Substitutions in an antibody Fv against the B30.2/SPRY domain of stonustoxin subunit beta

The target, from Synanceia horrida, has this sequence: YMPGVESIKDRRELQWYDCELTLDPETAHQVLTLSEGNKKAVSGNTKSPTDHLEKFSHFQQVMCTKGLSGRHYWELEWSGYVGAGVTYKGIGRKTSTSDSSLGKNEKSWLFEYSTKSGYQQIHNSKKTRVTVSSTGFKLLGVYLDWPAGTLSFYMVNKAWVTHLHTFHTKFNEAVYPAFLIGDAQQKVNGQIKLL

The starting antibody has these heavy and light variable domains: VH: EVKLVESGGGLVQPGGSLRLACATSGFTIGSYLMSWVRQPPGKALEWLGFIRTESNDDTTEYSASVKGRFTISRDNSQSSLYLQMNTLRAEDSATYYCARGPRRHGPAFAYWGQGTLVTVSA VL: DIVMTQSPSSLAVSAGEKVTMNCKSSQSLQLEHIPLNLLAWYQQKPGQSPKLLIYWASKRDSGVPDRFTGSGSGTDFALTISSVQAEDLAVYYCKQDYSGATFGGGTKLEIK

Modelled complex:
């Protein structure tokens, strides 16, 4: 546990831990289109023709290529229905059960937005509403402190960050940044772009 | 080799406009914070403003002395930084430098051009 | 706005002497959660562009001689030259990077 993550307001303090991430196309659900050097993902109707052992086949999700175990910070632009968080590599890929859904198992932690439910944080199927009082929220910051067992989320506005939520846990494995993008059952789309 | 070369300085009347350019080479200009700094003859250095990296959406910040009159822009395809100066005053007479700032948490203004002289005189 | 005050405004010393010049900011330049001070020192020799000497209050830039040492934290900072050489004739500026940027007024170093 590192005190002070809730009090960080200066974006530069988080950017000190910047890491460069790319999305792993081998994990991307078939309706996700990756572009811009695997930094952008958009949900849509176009299906990838190739199934792969590592692809999420039911939930519209994708993982990054790097497993992390240290202090790391990343930012993403987002719109529509999205979730951002981390997962162990061993999360389910092929089922329609909670085992394959980010935030709905012991292996994953998710910060999610939908127009229906607003902002929520999810771990092991426990959902808690997060209050966000800004109309200009388009840039999300995520700070991992793996040794301390924290994952923190921030609204980013120019030089400033506003703390939204921190998960407190004990990480047992390297974690992979991961994203939920759109939901075909709800007929909603989403997109993200890693910075 | 990192290189910055300013141009566009000269004599201008009060109330006039001038556009300075900073031609860069040896690095990808969009990956760095870029700044303009001036120095009136015999006076101290004065920071004017900067433009942030592409990953920070090229956002700008200006000193109070030039905000609203000066505009910083960047053209990544031409590897060039610009300073548009409007409503010029005698106190804007100075040597103008461009400088390369940090990518993230590297050195401050580590690379400077040689400067271009602007004289505002009636 | 952060005000940067340098002292003295000028000084003259003999080659080989030790000098210390000071820079004071109107507010702390230290980041709250990272123990860094966003303060840099620049050297400007006559007729030349400024040259970065020290950043983060105490880190020498590449190629800067060991005789230059930056110190201080918070609001009070110093540049020390342990054995001044003739080539050190310059004006020295501190600069804050905490909010925008601000240069101090400079300290002119002359060699007797």
């Amino acid at each position: 546990y590192m005190p002070g993550v809730e009090s960080i307001k200066d974006r530069r303090e988080l950017q000190w831990y910047d890491c460069e991430l790319t999305l792993d196309p081998e994990t991307a659900h078939q309706v996700l289109t990756l572009s811009e050097g695997n930094k952008k993902a958009v949900s849509g109707n176009t299906k990838s023709p190739t199934d792969h052992l590592e692809k999420f086949s039911h939930f519209q999700q994708v993982m990054c290529t790097k497993g992390l175990s240290g202090r790391h910070y990343w930012e993403l632009e987002w719109s529509g229905y999205v979730g951002a968080g981390v997962t162990y590599k061993g999360i389910g890929r092929k089922t329609s059960t909670s085992d394959s859904s980010l935030g709905k198992n012991e292996k994953s932690w998710l910060f999610e937005y939908s127009t229906k439910s607003g902002y929520q944080q999810i771990h092991n199927s426990k959902k808690t509403r997060v209050t966000v009082s800004s109309t200009g929220f388009k840039l999300l910051g995520v700070y991992l402190d793996w040794p301390a067992g924290t994952l923190s989320f921030y609204m980013v506005n120019k030089a400033w960050v506003t703390h939204l939520h921190t998960f407190h846990t004990k990480f047992n494995e390297a974690v992979y940044p991961a994203f939920l993008i759109g939901d075909a059952q709800q007929k909603v789309n989403g997109q993200i772009k890693l910075l | 080799e990192v290189k910055l070369v300013e141009s566009g300085g000269g004599l201008v009347q009060p109330g006039g406009s001038l556009r300075l350019a900073c031609a860069t080479s040896g690095f990808t200009i969009g990956s760095y914070l870029m700044s303009w700094v001036r120095q009136p003859p015999g006076k101290a250095l004065e920071w004017l403003g900067f433009i942030r990296t592409e990953s920070n959406d090229d956002t700008t910040e200006y000193s109070a002395s030039v905000k609203g009159r000066f505009t910083i822009s960047r053209d990544n395809s031409q590897s060039s930084l610009y300073l548009q100066m409007n409503t010029l005053r005698a106190e804007d007479s100075a040597t103008y430098y461009c400088a390369r700032g940090p990518r993230r948490h590297g050195p401050a203004f580590a690379y400077w051009g040689q400067g271009t002289l602007v004289t505002v005189s009636a | 706005d952060i005000v940067m005050t340098q002292s003295p405004s000028s000084l003259a010393v003999s080659a080989g002497e030790k000098v210390t010049m000071n820079c004071k900011s109107s507010q702390s330049l230290q980041l709250e959660h990272i123990p860094l001070n966003l303060l840099a020192w620049y050297q400007q020799k006559p007729g030349q562009s400024p040259k970065l000497l020290i950043y983060w209050a105490s880190k020498r830039d590449s190629g800067v001689p060991d005789r230059f040492t930056g110190s201080g934290s918070g609001t009070d900072f110093a540049l020390t030259i342990s054995s001044v050489q003739a080539e050190d004739l310059a004006v020295y500026y501190c600069k804050q990077d905490y909010s925008g940027a601000t240069f101090g007024g400079g300290t002119k170093l002359e060699i007797k």

The site centers on target Arg11 to Tyr17, a helical stretch, with nearby residues such as Ser7, Ile8 and Asp18. At the start, light-chain CDR-L1 lies against Glu13 and Trp16, CDR-L3 meets Arg12, and the heavy chain reaches Arg11, Trp16 and Asp18. Numbering is sequential along each chain, and antibody residues are marked heavy-chain or light-chain. All structures and binding effects here are computed by a model, not measured. Each mutant is made from and compared with the baseline, the best design so far.

Light-chain Tyr98 makes a backbone hydrogen bond to target Arg12. What does Tyr98→Trp do? The substitution is predicted to be neutral, and the baseline stays. Tryptophan keeps the same bond, which probably depends little on which aromatic ring is attached.

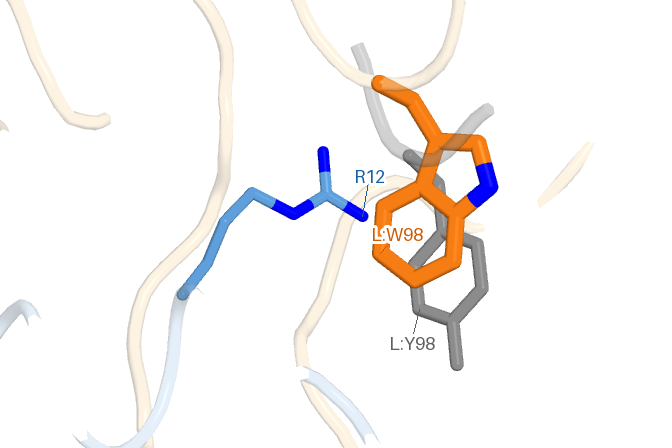
Light-chain Tyr98→Trp beside target Arg12, with the old side chain gray, the new one orange and target residues blue. The close-ups each come from a single predicted structure, whose polar contacts are dashed; the text counts only contacts that most of the models share.

Heavy-chain Ser55 only grazes target Arg11 and Leu195. What if Ser55→Trp is paired with light-chain Tyr98→Gln, at the position bonded to Arg12? The pair is predicted to be harmful and is dropped. The model cannot place this mutant reliably, so there are no contacts to interpret. Added bulk at 55 or the lost ring at 98 could be responsible.

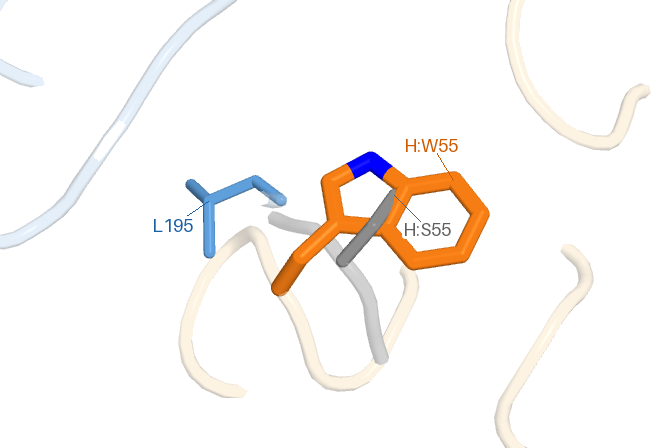
Heavy-chain Ser55→Trp near target Leu195.

Light-chain Leu31 packs against target Glu13. How does Leu31→Phe fare? It is predicted to be beneficial and becomes the baseline. Phenylalanine touches Arg12 as well as Glu13, suggesting that its broader face covers more of the nonpolar stems of these charged side chains.

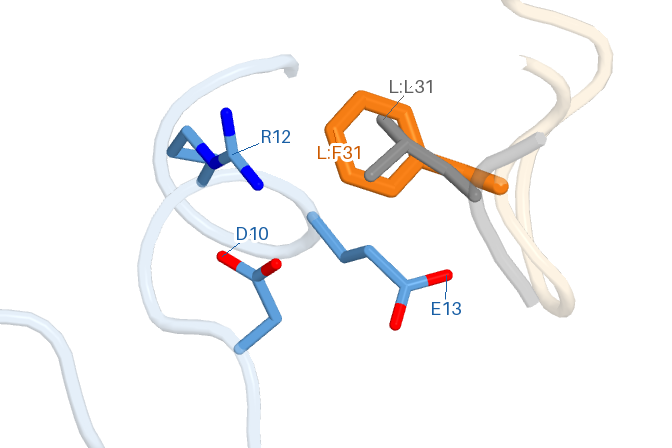
Light-chain Leu31→Phe with target Asp10, Arg12 and Glu13.

Light-chain Ile34 rests on target Glu13, Trp16 and Tyr17. What follows from Ile34→Pro? The predicted effect is strongly deleterious, and isoleucine stays. No dependable binding arrangement emerges. Proline restricts the backbone and has no amide hydrogen, so it may distort CDR-L1 while also giving up isoleucine's packing.

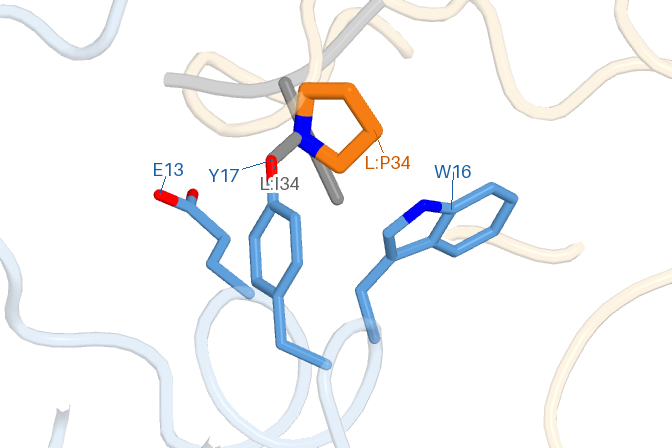
Light-chain Ile34→Pro with target Glu13, Trp16 and Tyr17.

Suppose the same isoleucine is changed by light-chain Ile34→Phe, along with Gly106→Glu in the heavy chain, where the glycine has no consistent target contact. What happens? This mutant is predicted to be helpful, and both substitutions carry forward. Phe34 keeps Glu13 and Tyr17, leaves Trp16, and reaches Ile8 and Tyr143, a largely hydrophobic patch that plausibly suits a ring. Heavy-chain Glu106 makes no lasting contact.

The heavy chain also shifts: Asn56 trades its hydrogen bond from target Arg11 to Gln15, Arg103 bonds to the Trp16 backbone, and Ser55 settles on Leu195, while Arg104 and His105 lose their packing on Asp18 and Trp16, respectively. Neither substitution can take sole credit.

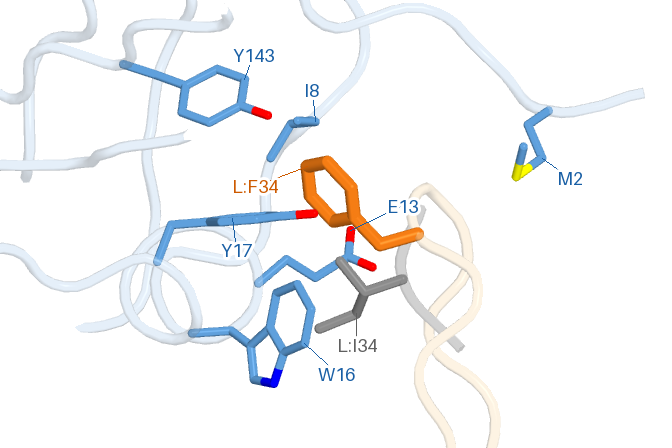
Light-chain Ile34→Phe among target Ile8, Glu13, Trp16, Tyr17 and Tyr143.

Heavy-chain Arg103 now bonds to the target Trp16 backbone, and light-chain Phe34 sits in the Ile8, Tyr17 and Tyr143 patch. What is the effect of Arg103→Asp with Phe34→Arg? Together they are predicted to be very harmful, and neither is kept. The model finds no convincing way to dock the mutant. Aspartate cannot donate hydrogen bonds as arginine does, and a charge at 34 would face hydrophobic neighbors, so either could explain the loss.

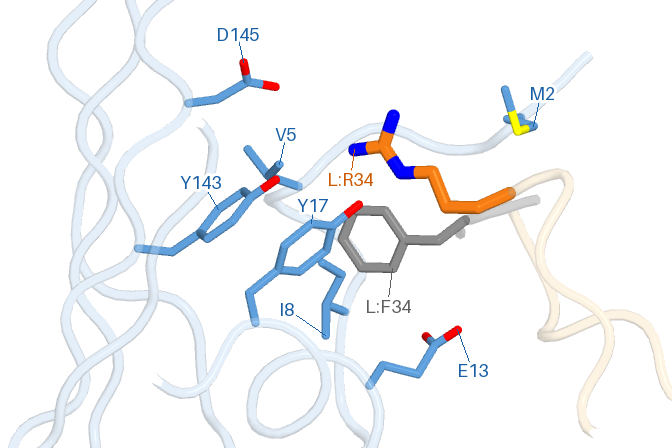
Light-chain Phe34→Arg, laid onto the earlier design's pose, near target Ile8, Glu13, Tyr17 and Tyr143.

Heavy-chain Pro102 has no regular contact with the target, while light-chain Phe31 now touches Arg12, Glu13 and Trp16. How do Pro102→Ile and the reversion Phe31→Leu perform together? The prediction is beneficial, making this the new baseline. Leu31 retains Glu13 and Trp16, and Ile102 still makes no consistent contact. Heavy-chain Glu106 and Pro107, however, now pack against Trp16. Heavy-chain Arg52 nears the like-charged Arg12, and Ser55 stops packing on Leu195.

Removing the proline may let CDR-H3 settle around Trp16. The substitutions are not separated here, so this does not show that leucine beats phenylalanine at 31.

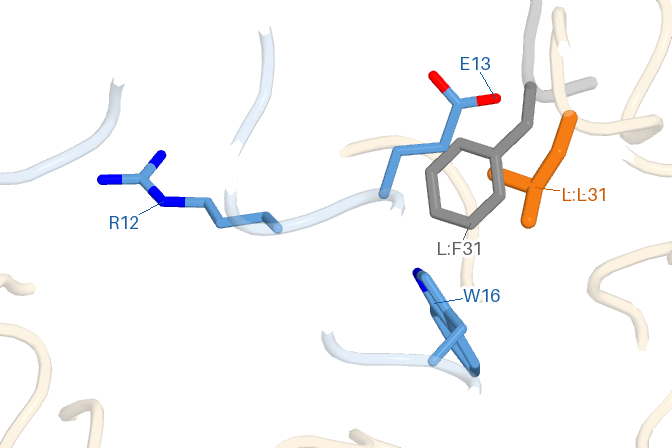
Light-chain Phe31→Leu with target Arg12, Glu13 and Trp16.

Heavy-chain Asn56 hydrogen-bonds to target Gln15, and light-chain Leu31 lies on Glu13 and Trp16. What comes of Asn56→Lys with Leu31→Arg? The combination is predicted to be highly deleterious and is discarded. Locally it looks reasonable: Lys56 keeps the Gln15 bond, and Arg31 forms a salt bridge with Glu13 while still touching Trp16. Elsewhere, heavy-chain Ser55 loses a backbone bond to Arg11, and heavy-chain Arg104 loses a salt bridge to Glu20. Extra positive charge near target Arg11 and Arg12 may unsettle the interface by more than the new salt bridge repays.

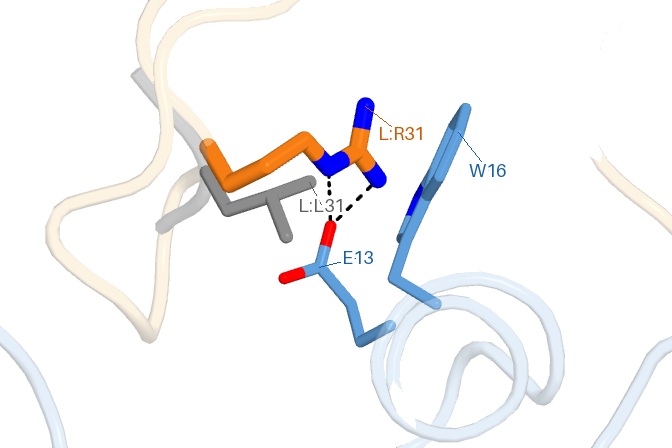
Light-chain Leu31→Arg beside target Glu13 and Trp16.

Light-chain Leu36 and Leu38 both lean on target Trp16. Where do Leu36→Ile and Leu38→Asn leave the design? They are predicted to be harmful, so both leucines remain. Neither new side chain holds a contact with the target, and light-chain Asp97 also loses Trp16. Different branching at 36, polarity at 38, or both probably loosen the enclosure around the indole ring.

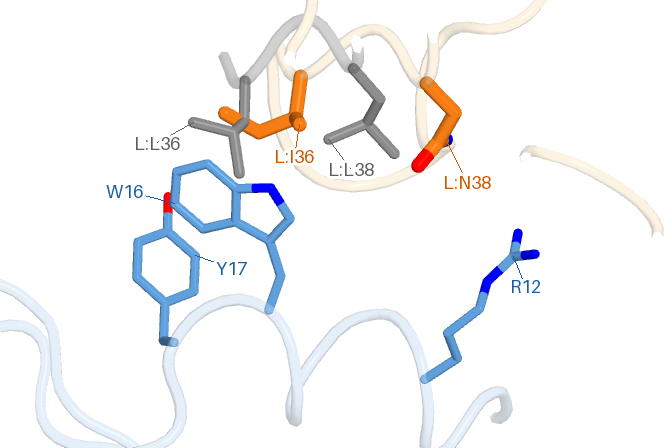
Light-chain Leu36→Ile and Leu38→Asn with target Arg12, Trp16 and Tyr17.

What about light-chain Leu38→Val alone, at that same Trp16 contact? This is predicted to be harmless, with no real gain, and the baseline is unchanged. Valine still reaches Trp16, although light-chain Glu32 slips off target Pro3. A shorter nonpolar side chain appears sufficient here.

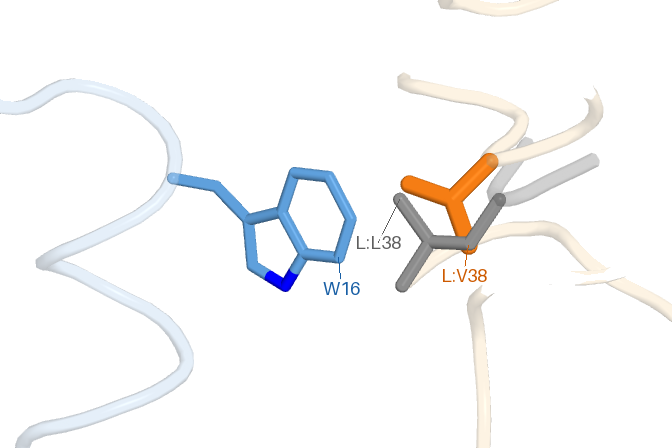
Light-chain Leu38→Val beside target Trp16.

In the baseline, light-chain Phe34 touches target Ile8, Glu13, Leu14, Tyr17 and Tyr143, and light-chain Leu36 touches Trp16. What do Phe34→Tyr and Leu36→His do? A strongly harmful effect is predicted, and the mutant is set aside. Tyr34 contacts only Trp16 and Tyr17, His36 has no stable partner, and light-chain Trp56 loses Trp16. The added hydroxyl may fit poorly in the hydrophobic patch, and histidine may be a poor stand-in for leucine, but their shares are unknown.

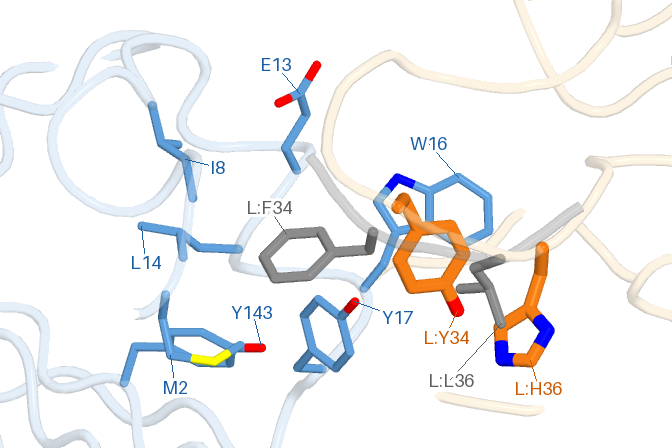
Light-chain Phe34→Tyr and Leu36→His with target Ile8, Leu14, Trp16, Tyr17 and Tyr143.

Light-chain His33 hydrogen-bonds to target Ser7 and Glu13 and packs against Pro3, Ile8 and Glu13. How does His33→Met fare alongside heavy-chain Arg103→Ile, at the residue bonded to the Trp16 backbone? The pair is predicted to be severely deleterious and is not adopted. Met33 packs on Ser7, Ile8 and Glu13 and keeps the backbone bond to Glu13, but the side-chain hydrogen bonds disappear. Ile103 merely brushes Asp18, and light-chain Glu32 loses Pro3. Nonpolar packing seems unable to replace the polar bonds at one or both positions.

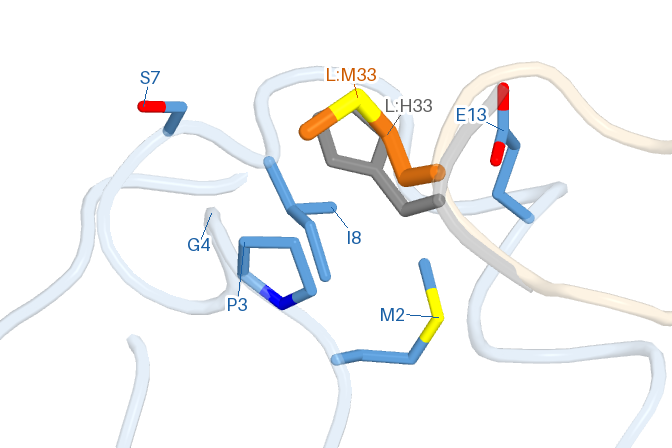
Light-chain His33→Met with target Pro3, Ser7, Ile8 and Glu13.

Heavy-chain Glu106 and light-chain Asp97 both sit against target Trp16. What results from Glu106→Gly with Asp97→Ala? The change is predicted to be deleterious, and both acidic residues stay. The smaller replacements hardly reach Trp16. Light-chain Trp56 also loses that contact and light-chain Glu32 leaves Pro3, though heavy-chain Asn56 regains its bond to Arg11. The original side chains likely help wall in the tryptophan, despite their charge.

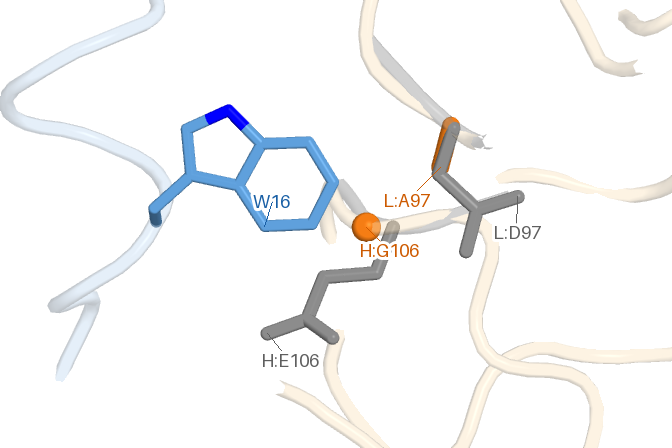
Light-chain Asp97→Ala and heavy-chain Glu106→Gly around target Trp16.

Light-chain Leu38 still packs against target Trp16. What does Leu38→Ala do? It is predicted to be neutral, so leucine is retained. Even alanine touches Trp16, which, together with the valine result, suggests that side-chain size matters little here. The earlier loss with Leu36→Ile and Leu38→Asn therefore more likely reflects position 36 or asparagine's polarity than lost bulk at 38.

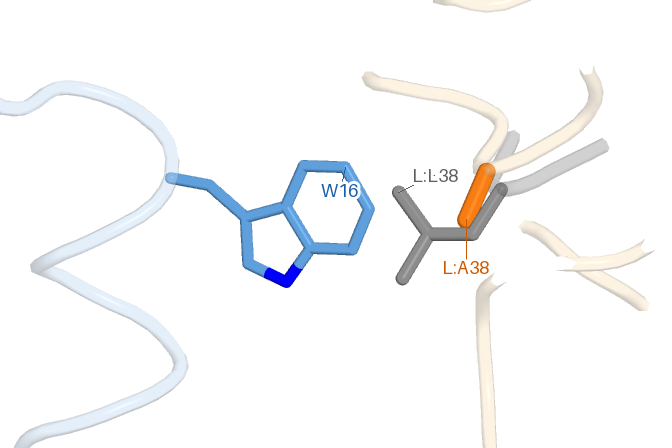
Light-chain Leu38→Ala beside target Trp16.

The best design overall carries heavy-chain Pro102→Ile and Gly106→Glu and light-chain Ile34→Phe, with light-chain position 31 back at leucine. It is predicted to be far better than the start, with a reliably modelled interface. Its sequences are: VH: EVKLVESGGGLVQPGGSLRLACATSGFTIGSYLMSWVRQPPGKALEWLGFIRTESNDDTTEYSASVKGRFTISRDNSQSSLYLQMNTLRAEDSATYYCARGIRRHEPAFAYWGQGTLVTVSA VL: DIVMTQSPSSLAVSAGEKVTMNCKSSQSLQLEHFPLNLLAWYQQKPGQSPKLLIYWASKRDSGVPDRFTGSGSGTDFALTISSVQAEDLAVYYCKQDYSGATFGGGTKLEIK

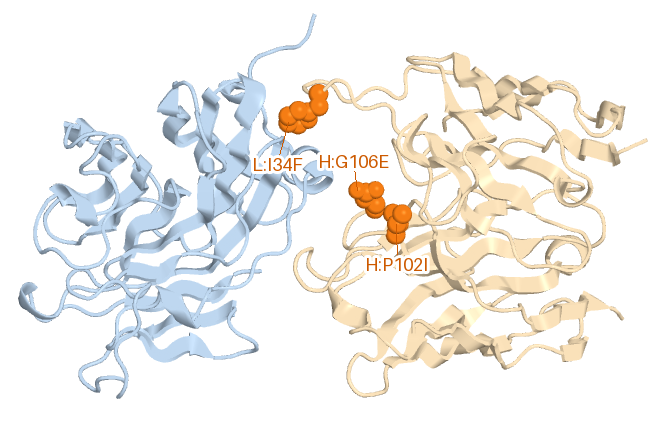
The whole final complex, with the target pale blue, the antibody pale orange and side chains that differ from the start as orange spheres.

For this target, the predictions favor enclosing Trp16 with both chains: light-chain Leu31, Leu36, Leu38, Trp56 and Asp97, and heavy-chain Glu106 and Pro107. They favor a nonpolar ring at light-chain 34, against target Ile8, Leu14, Tyr17 and Tyr143. Polar contacts complete the interface, with light-chain His33 bonding to Ser7 and Glu13, heavy-chain Arg103 to the Trp16 backbone, and heavy-chain Arg104 pairing with Asp18 and Glu20. Light-chain 31 suits leucine or phenylalanine, depending on its context, and light-chain 38 accepts leucine, valine or alanine. Light-chain 98 tolerated tryptophan in the starting design, and isoleucine at heavy-chain 102 may help indirectly.

The clearest thing to avoid is proline at light-chain 34. The other warnings come from paired substitutions and are less certain. The predictions disfavor arginine or tyrosine at light-chain 34, replacing light-chain Leu36, removing the hydrogen-bonding side chains of light-chain His33 and heavy-chain Arg103, trimming the acidic residues around Trp16, and adding positive charge at heavy-chain 56 and light-chain 31. The same caution applies to heavy-chain Trp55 combined with light-chain Gln98.